# Nanobody substitutions against a ribonuclease P protein

The target is the ribonuclease P protein component from Dermabacteraceae.

Target sequence: MRAASRLRHNDDFRLTTRQGVSAARSHVVVHLAILSSPEVKRIQEEPRVGFVVSKKVGNSVVRSRTKRRLREIMRARLDRLPAYATVVVRTRAGINDIGHDTLVSEVDSALTSALGKLAKRNATHEGTRG

Starting nanobody (VHH), numbered sequentially like the target: EVQLVESGGGLVQPGGSLRLSCAASGRISSTYNAGWYRQAPGKGRELVAGIYSLVGSTGYADSVKGRFTISRDNAKNTLYLQMNSLRPEDTAVYYCAFARYPGGSLRERNVAYWGQGTLVTVSS

The two are predicted to dock like this:
């Protein structure tokens, strides 16, 4: 996944999880936000994705592998994310015990649910126009 | 199938104004982002203005900021580009574009619907 598509700042991680919507599945949680403060400064700003892999997942080798699995899954989904979106994918217990197809299915399901929640929330807030 | 028809192009002197329109043949939900691309002779297509529904804002390429204004009338199924203070380098074919996914980016590969284009020529 390109460096420009990576979420890097601690504040963006915190704001995405605090202000965003979320959807949890057995082994992942997906947080999704469009951070309301930034003025659009560049046309076509790409979505950005960050990962939180718990120390409970395993040692540093296991955590790096888990992060790489999630990164590959999200790389294939960047084009479907909203413009200017931030996404945080968080691990849950047992993620090392499931196969790739199961993990992909959970990420897809969680992402779809989060996208629906975000669209609904923004329609409520933006739709209060006259 | 949705068809997009641009209009409002033409020949104009530097400093002049034009208003482009893009009428859609069918209804496109306001949740789909929309924008204007242009293509100058010998150059690639560039996105110059976009309306981003989930952001609730508009965006402009640096070359047109302060001179161009994008707007959208969902009741009329129409996208507009007001172009003021036109310069010779604004000479291009202008295309309207709608994103493939609700809230999705307006990157060229993510555009589902393109218009036929309308020529804008800015010349003395």
């Amino acid at each position: 996944m390109r460096a420009a598509s990576r979420l890097r700042h601690n504040d963006d991680f915190r704001l995405t999880t605090r202000q965003g919507v979320s959807a949890a599945r057995s082994h992942v949680v997906v947080h999704l936000a469009i951070l309301s403060s930034p003025e659009v400064k560049r046309i076509q700003e790409e979505p950005r994705v960050g990962f939180v892999v718990s120390k409970k997942v395993g040692n540093s080798v296991v955590r790096s592998r888990t992060k790489r699995r999630l990164r590959e899954i999200m790389r294939a989904r960047l084009d479907r994310l909203p413009a200017y979106a931030t996404v945080v994918v968080r691990t849950r217990a047992g993620i090392n015990d499931i196969g790739h197809d199961t993990l992909v299915s959970e990420v897809d399901s969680a992402l779809t649910s989060a996208l629906g929640k975000l669209a609904k929330r923004n329609a409520t807030h933006e739709g209060t126009r006259g | 199938e949705v068809q997009l028809v641009e209009s409002g192009g033409g020949l104009v002197q530097p400093g002049g104004s034009l208003r482009l329109s893009c009428a859609a043949s069918g209804r496109i939900s306001s949740t789909y982002n929309a924008g204007w691309y242009r293509q100058a002779p010998g150059k690639g297509r560039e996105l110059v203005a976009g309306i981003y529904s989930l952001v609730g804002s508009t965006g402009y390429a640096d070359s047109v900021k302060g001179r161009f204004t994008i707007s959208r009338d969902n009741a009329k199924n129409t996208l507009y580009l007001q172009m003021n203070s036109l310069r010779p380098e604004d000479t291009a074919v202008y295309y309207c574009a709608f994103a493939r996914y609700p809230g999705g980016s307006l990157r060229e590969r993510n555009v589902a619907y393109w218009g036929q284009g309308t020529l804008v020529t800015v010349s003395s």

Target–binder complexes are modeled rather than measured, so every structure and binding outcome here is a prediction.

## 1. Y52D

Substituting Y52D in the binder's CDR2 lowers predicted affinity. The tyrosine lies against target loop residues I43, A83 and Y84, whereas the mutant cannot be placed reliably. A short, charged side chain probably suits this largely nonpolar patch poorly.

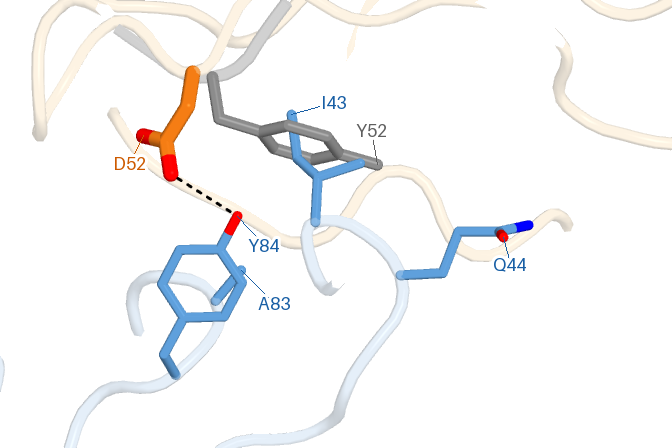
Y52D near target I43, Q44, A83 and Y84, with the old side chain gray, the new one orange and target residues blue. Here and below, any dashes link polar atoms that lie close in one sampled model; the text counts only contacts that most of the models share.

## 2. Y52I and R107N

This mutant scores below the starting design. It removes both the binder's ring at 52 and the CDR3 arginine that forms salt bridges with target E46 and D79. Its pose is uncertain, and the two effects cannot be separated.

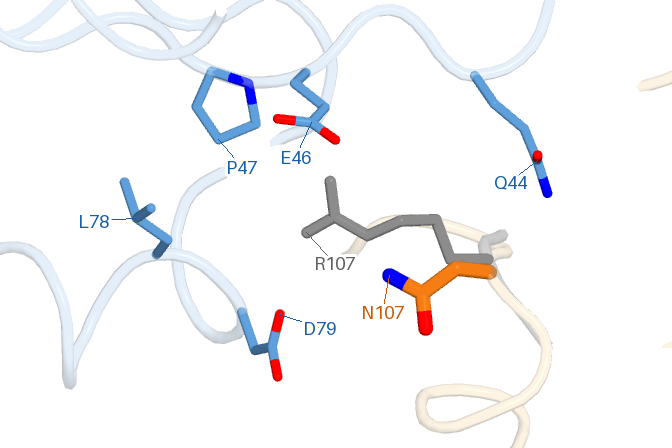
R107N, overlaid on the earlier design's pose, near target Q44, E46, P47, L78 and D79.

## 3. S105T

With S105T in CDR3, predicted affinity rises sharply, and the mutant becomes the best design so far. Serine only grazes target L81 and A83, while threonine settles against A83, plausibly helped by its extra methyl group. Binder R109 also loses its close approach to the like-charged target R2.

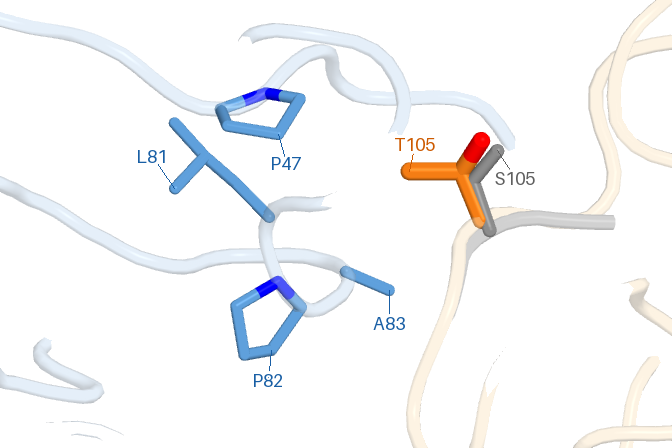
S105T near target P47, L81, P82 and A83.

## 4. G59Y

G59Y in CDR2 scores far below the best design so far. Glycine sits at the edge of target P38 and I43, and tyrosine finds no lasting partner. Binder Y52 and T105 reach target E45, but framework L47 loses target I43 and Q44. The added bulk may disturb how this target loop is held.

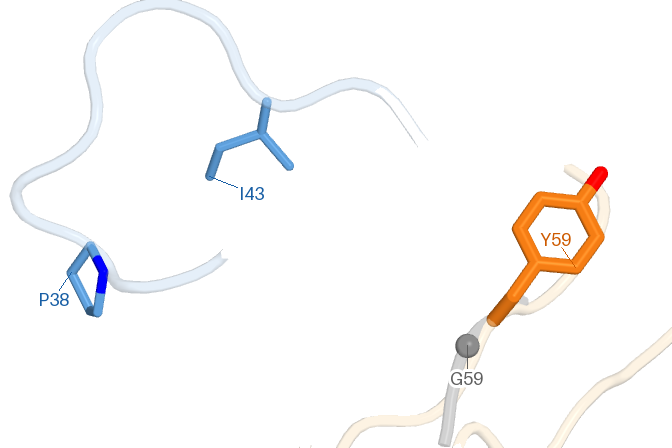
G59Y near target P38 and I43.

## 5. Y52W and Y101R

Predicted affinity falls for this pair. In the best design so far, binder Y52 also touches target P38 and hydrogen-bonds to the I43 backbone. Tryptophan keeps I43 and Y84 but trades that bond, P38 and A83 for contact and a hydrogen bond with E45. In CDR3, Y101 rests against target R80, whereas arginine bonds to the D79 backbone. The pose shifts and binder L54 loses target P82 and its bond to N122, so the new bonds apparently fail to compensate.

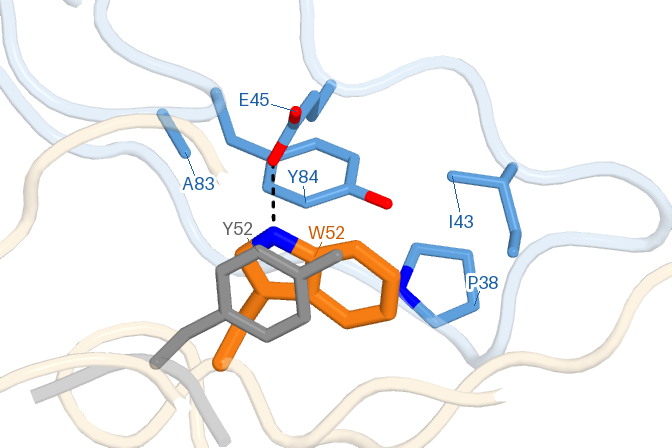
Y52W near target P38, I43, E45, A83 and Y84.

## 6. L54G and Y101G

The double glycine mutant scores far below the best design so far. It strips CDR2 L54 from target P82 and N122, and binder Y101 from target R80, leaving no dependable pose. Lost packing and added loop flexibility could both contribute.

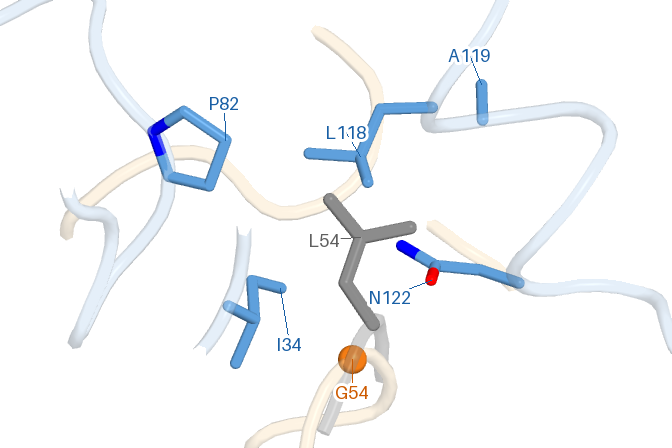
L54G near target I34, P82, L118, A119 and N122.

## 7. Y101G and T105M

Predicted affinity is essentially unchanged, and neither substitution is kept. Binder position 101 again loses target R80, while methionine at 105 extends beyond target A83 to Q44, E46 and P47. Either Y101 is dispensable or methionine offsets its loss. Both readings hint that L54G matters in the previous mutant.

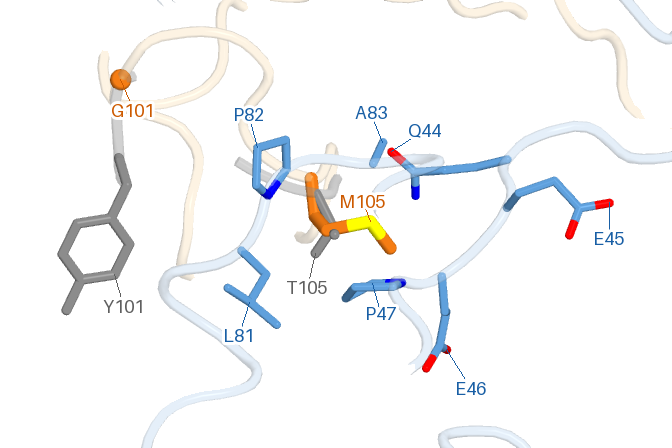
T105M and Y101G, with target Q44, E45, E46, P47, L81, P82 and A83.

## 8. Y52I and G103Y

Together these score below the best design so far. Isoleucine touches target P38, E39 and Y84 but lets go of I43 and A83. In CDR3, glycine's backbone hydrogen bond with target A83 gives way to tyrosine contacts with P82, L115 and A119, and the pose shifts. The new packing seems a poor exchange for the lost hydrogen bonds, though neither substitution is isolated.

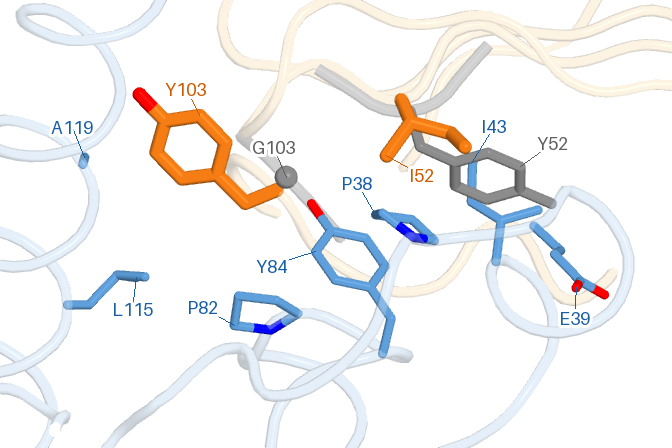
Y52I and G103Y near target P38, E39, I43, P82, Y84, L115 and A119.

## 9. Y52M

On its own, Y52M lowers predicted affinity. Methionine retains contact only with target I43, without the backbone bond, and neighboring binder V55 loses target S37 and Y84. Hydrophobicity alone appears insufficient here, since tyrosine supplies both a flat ring and a hydroxyl.

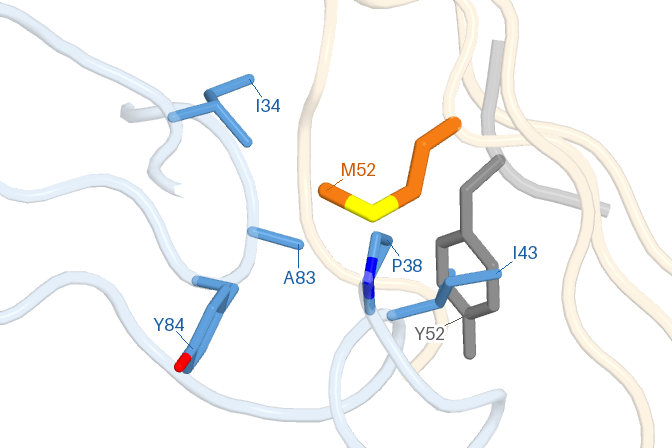
Y52M near target I34, P38, I43, A83 and Y84.

## 10. G50T and S53K

Predicted affinity falls with these two CDR2 substitutions. Glycine only brushes target I43, whereas threonine presses against it and bonds to its backbone. Serine at 53 skims target E126, and lysine makes no stable contact. Nearby, binder Y52 loses target P38, L54 its bond to N122, and V55 its contact with S37, which may outweigh the local gain.

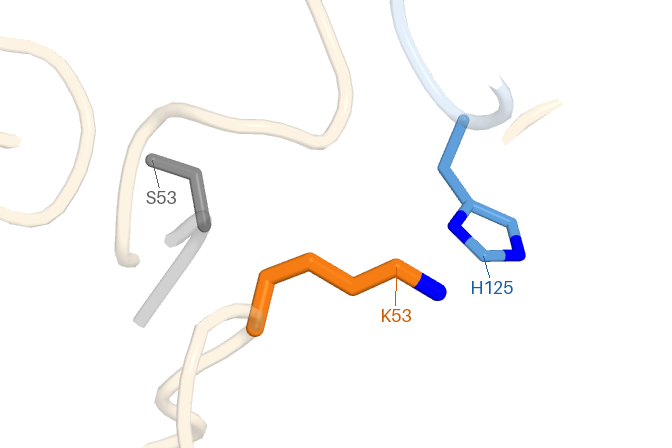
S53K near target H125.

## 11. L54R

L54R brings a steep fall in predicted affinity. Leucine contacts target P82 and N122, with its backbone bonded to the latter, while the arginine mutant has no reliable pose. A charged group is probably unwelcome on the mostly nonpolar surface between P82 and the helix carrying N122.

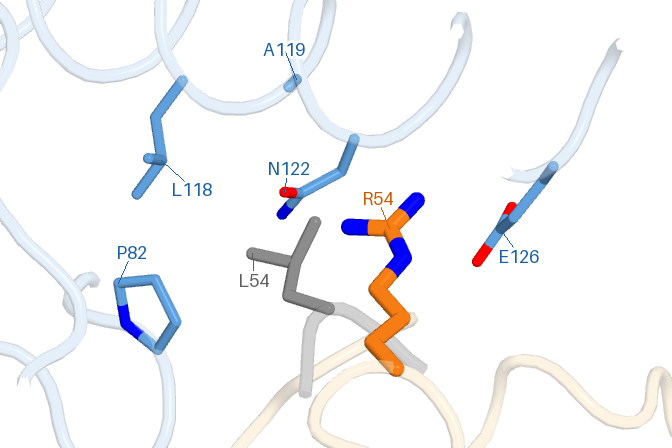
L54R near target P82, L118, A119, N122 and E126.

## 12. V55P and R107F

This mutant scores above the best design so far and replaces it. Valine at 55 touches target S37, P38 and Y84; proline touches I34 and S37 and may stiffen CDR2. Phenylalanine at 107 gives up arginine's salt bridges but lies along target Q44, E45 and E46, with its backbone bonded to Q44. Binder R109 takes over the E46 salt bridge, although it again approaches target R2. The gain belongs to the pair, and it comes despite binder L54 losing its bond to target N122.

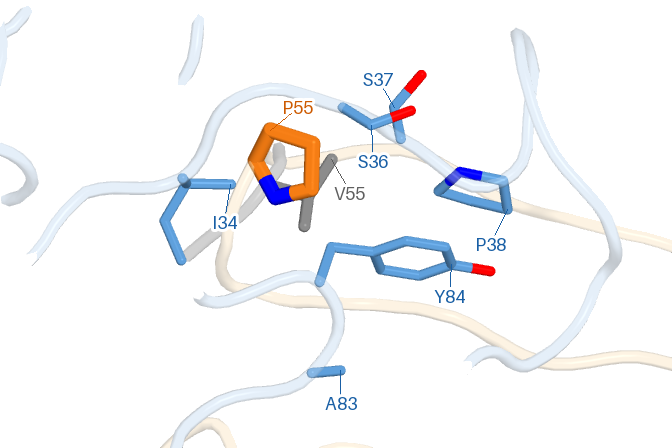
V55P near target I34, S36, S37, P38, A83 and Y84.

## 13. G59K

Predicted affinity falls with G59K. Where glycine hardly meets target P38 and I43, lysine forms a salt bridge with E45. However, the pose shifts, binder Y52 loses its bond to target I43, and binder L47 loses target I43 and Q44. The resemblance to G59Y suggests that a large side chain here disrupts the fit, even when it finds a partner.

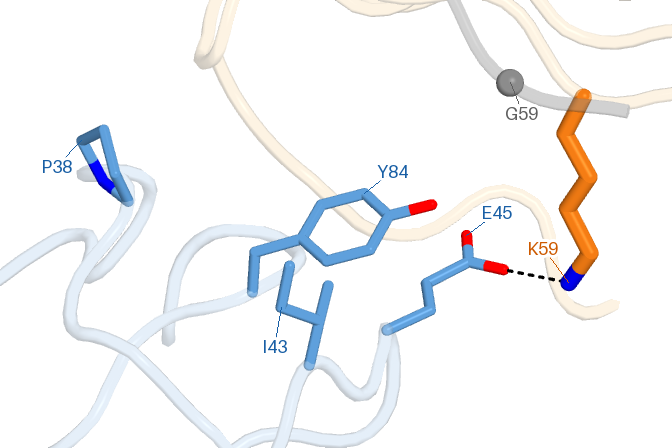
G59K near target P38, I43, E45 and Y84.

## 14. N33S and L54Y

Predicted affinity rises, and both substitutions are carried forward. In CDR1, asparagine's marginal contact with target A83 disappears. At 54, leucine by now reaches only target L118 and N122, while tyrosine also covers I34, P82 and A119. Binder S57 gains hydrogen bonds to target S36 and S37, and T58 pairs its backbone with target P38. The ring's broader coverage is a plausible cause, but N33S may contribute.

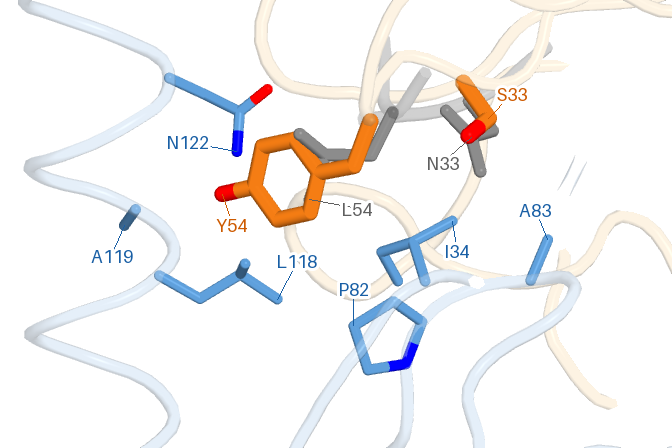
L54Y and N33S near target I34, P82, A83, L118, A119 and N122.

## 15. G50L

G50L scores far below the best design so far. Leucine turns glycine's faint contact with target I43 into packing against I43 and Q44, but the new hydrogen bonds from binder S57 and T58 disappear. As with threonine, filling this space seems to cost contacts further along CDR2.

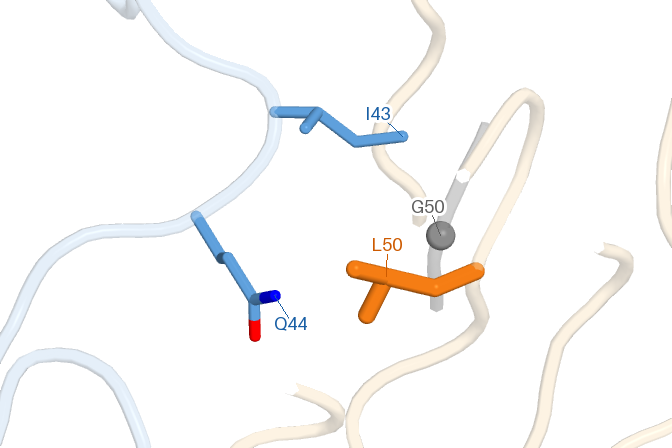
G50L near target I43 and Q44.

## The final design

Mutant 14 is the best overall, combining N33S, L54Y, V55P, S105T and R107F. It scores far above the starting design, and its interface is modeled with confidence.

Final sequence: EVQLVESGGGLVQPGGSLRLSCAASGRISSTYSAGWYRQAPGKGRELVAGIYSYPGSTGYADSVKGRFTISRDNAKNTLYLQMNSLRPEDTAVYYCAFARYPGGTLFERNVAYWGQGTLVTVSS

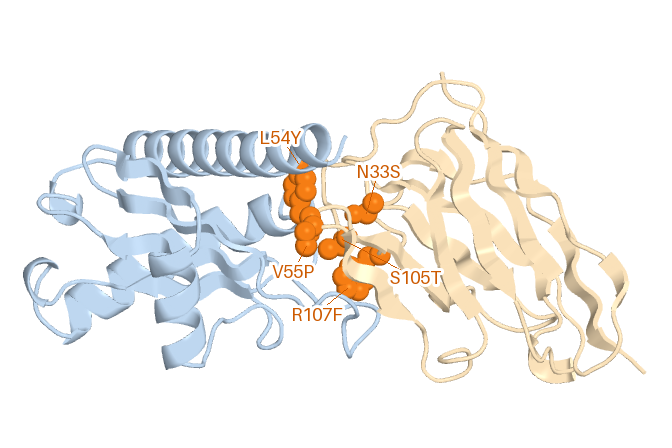
The final complex, with the target pale blue, the binder pale orange and side chains that differ from the start as orange spheres.

## What this target wants from a binder

The predictions favor tyrosine at binder position 52, covering target A83 and Y84 while bonding to the I43 backbone. At 54 they favor an uncharged, bulky side chain, with tyrosine spanning target I34, P82 and the L118–N122 helix. Binder S57 and T58 hydrogen-bond along the target loop beginning at S36, and framework L47 rests against target I43 and Q44.

In CDR3, the favored arrangement has G103 bonded to the target A83 backbone, threonine at 105 against A83 and P47, and R109 paired with target E46 and D79. Threonine is the only gain isolated to one substitution; F107 with P55, and Y54 with S33, are supported as pairs.

The predictions disfavor replacing binder Y52, putting arginine at 54, and adding bulk at glycines 50 and 59, or possibly 103. Against this target, a new contact appears to be worth little if it displaces the surrounding ones.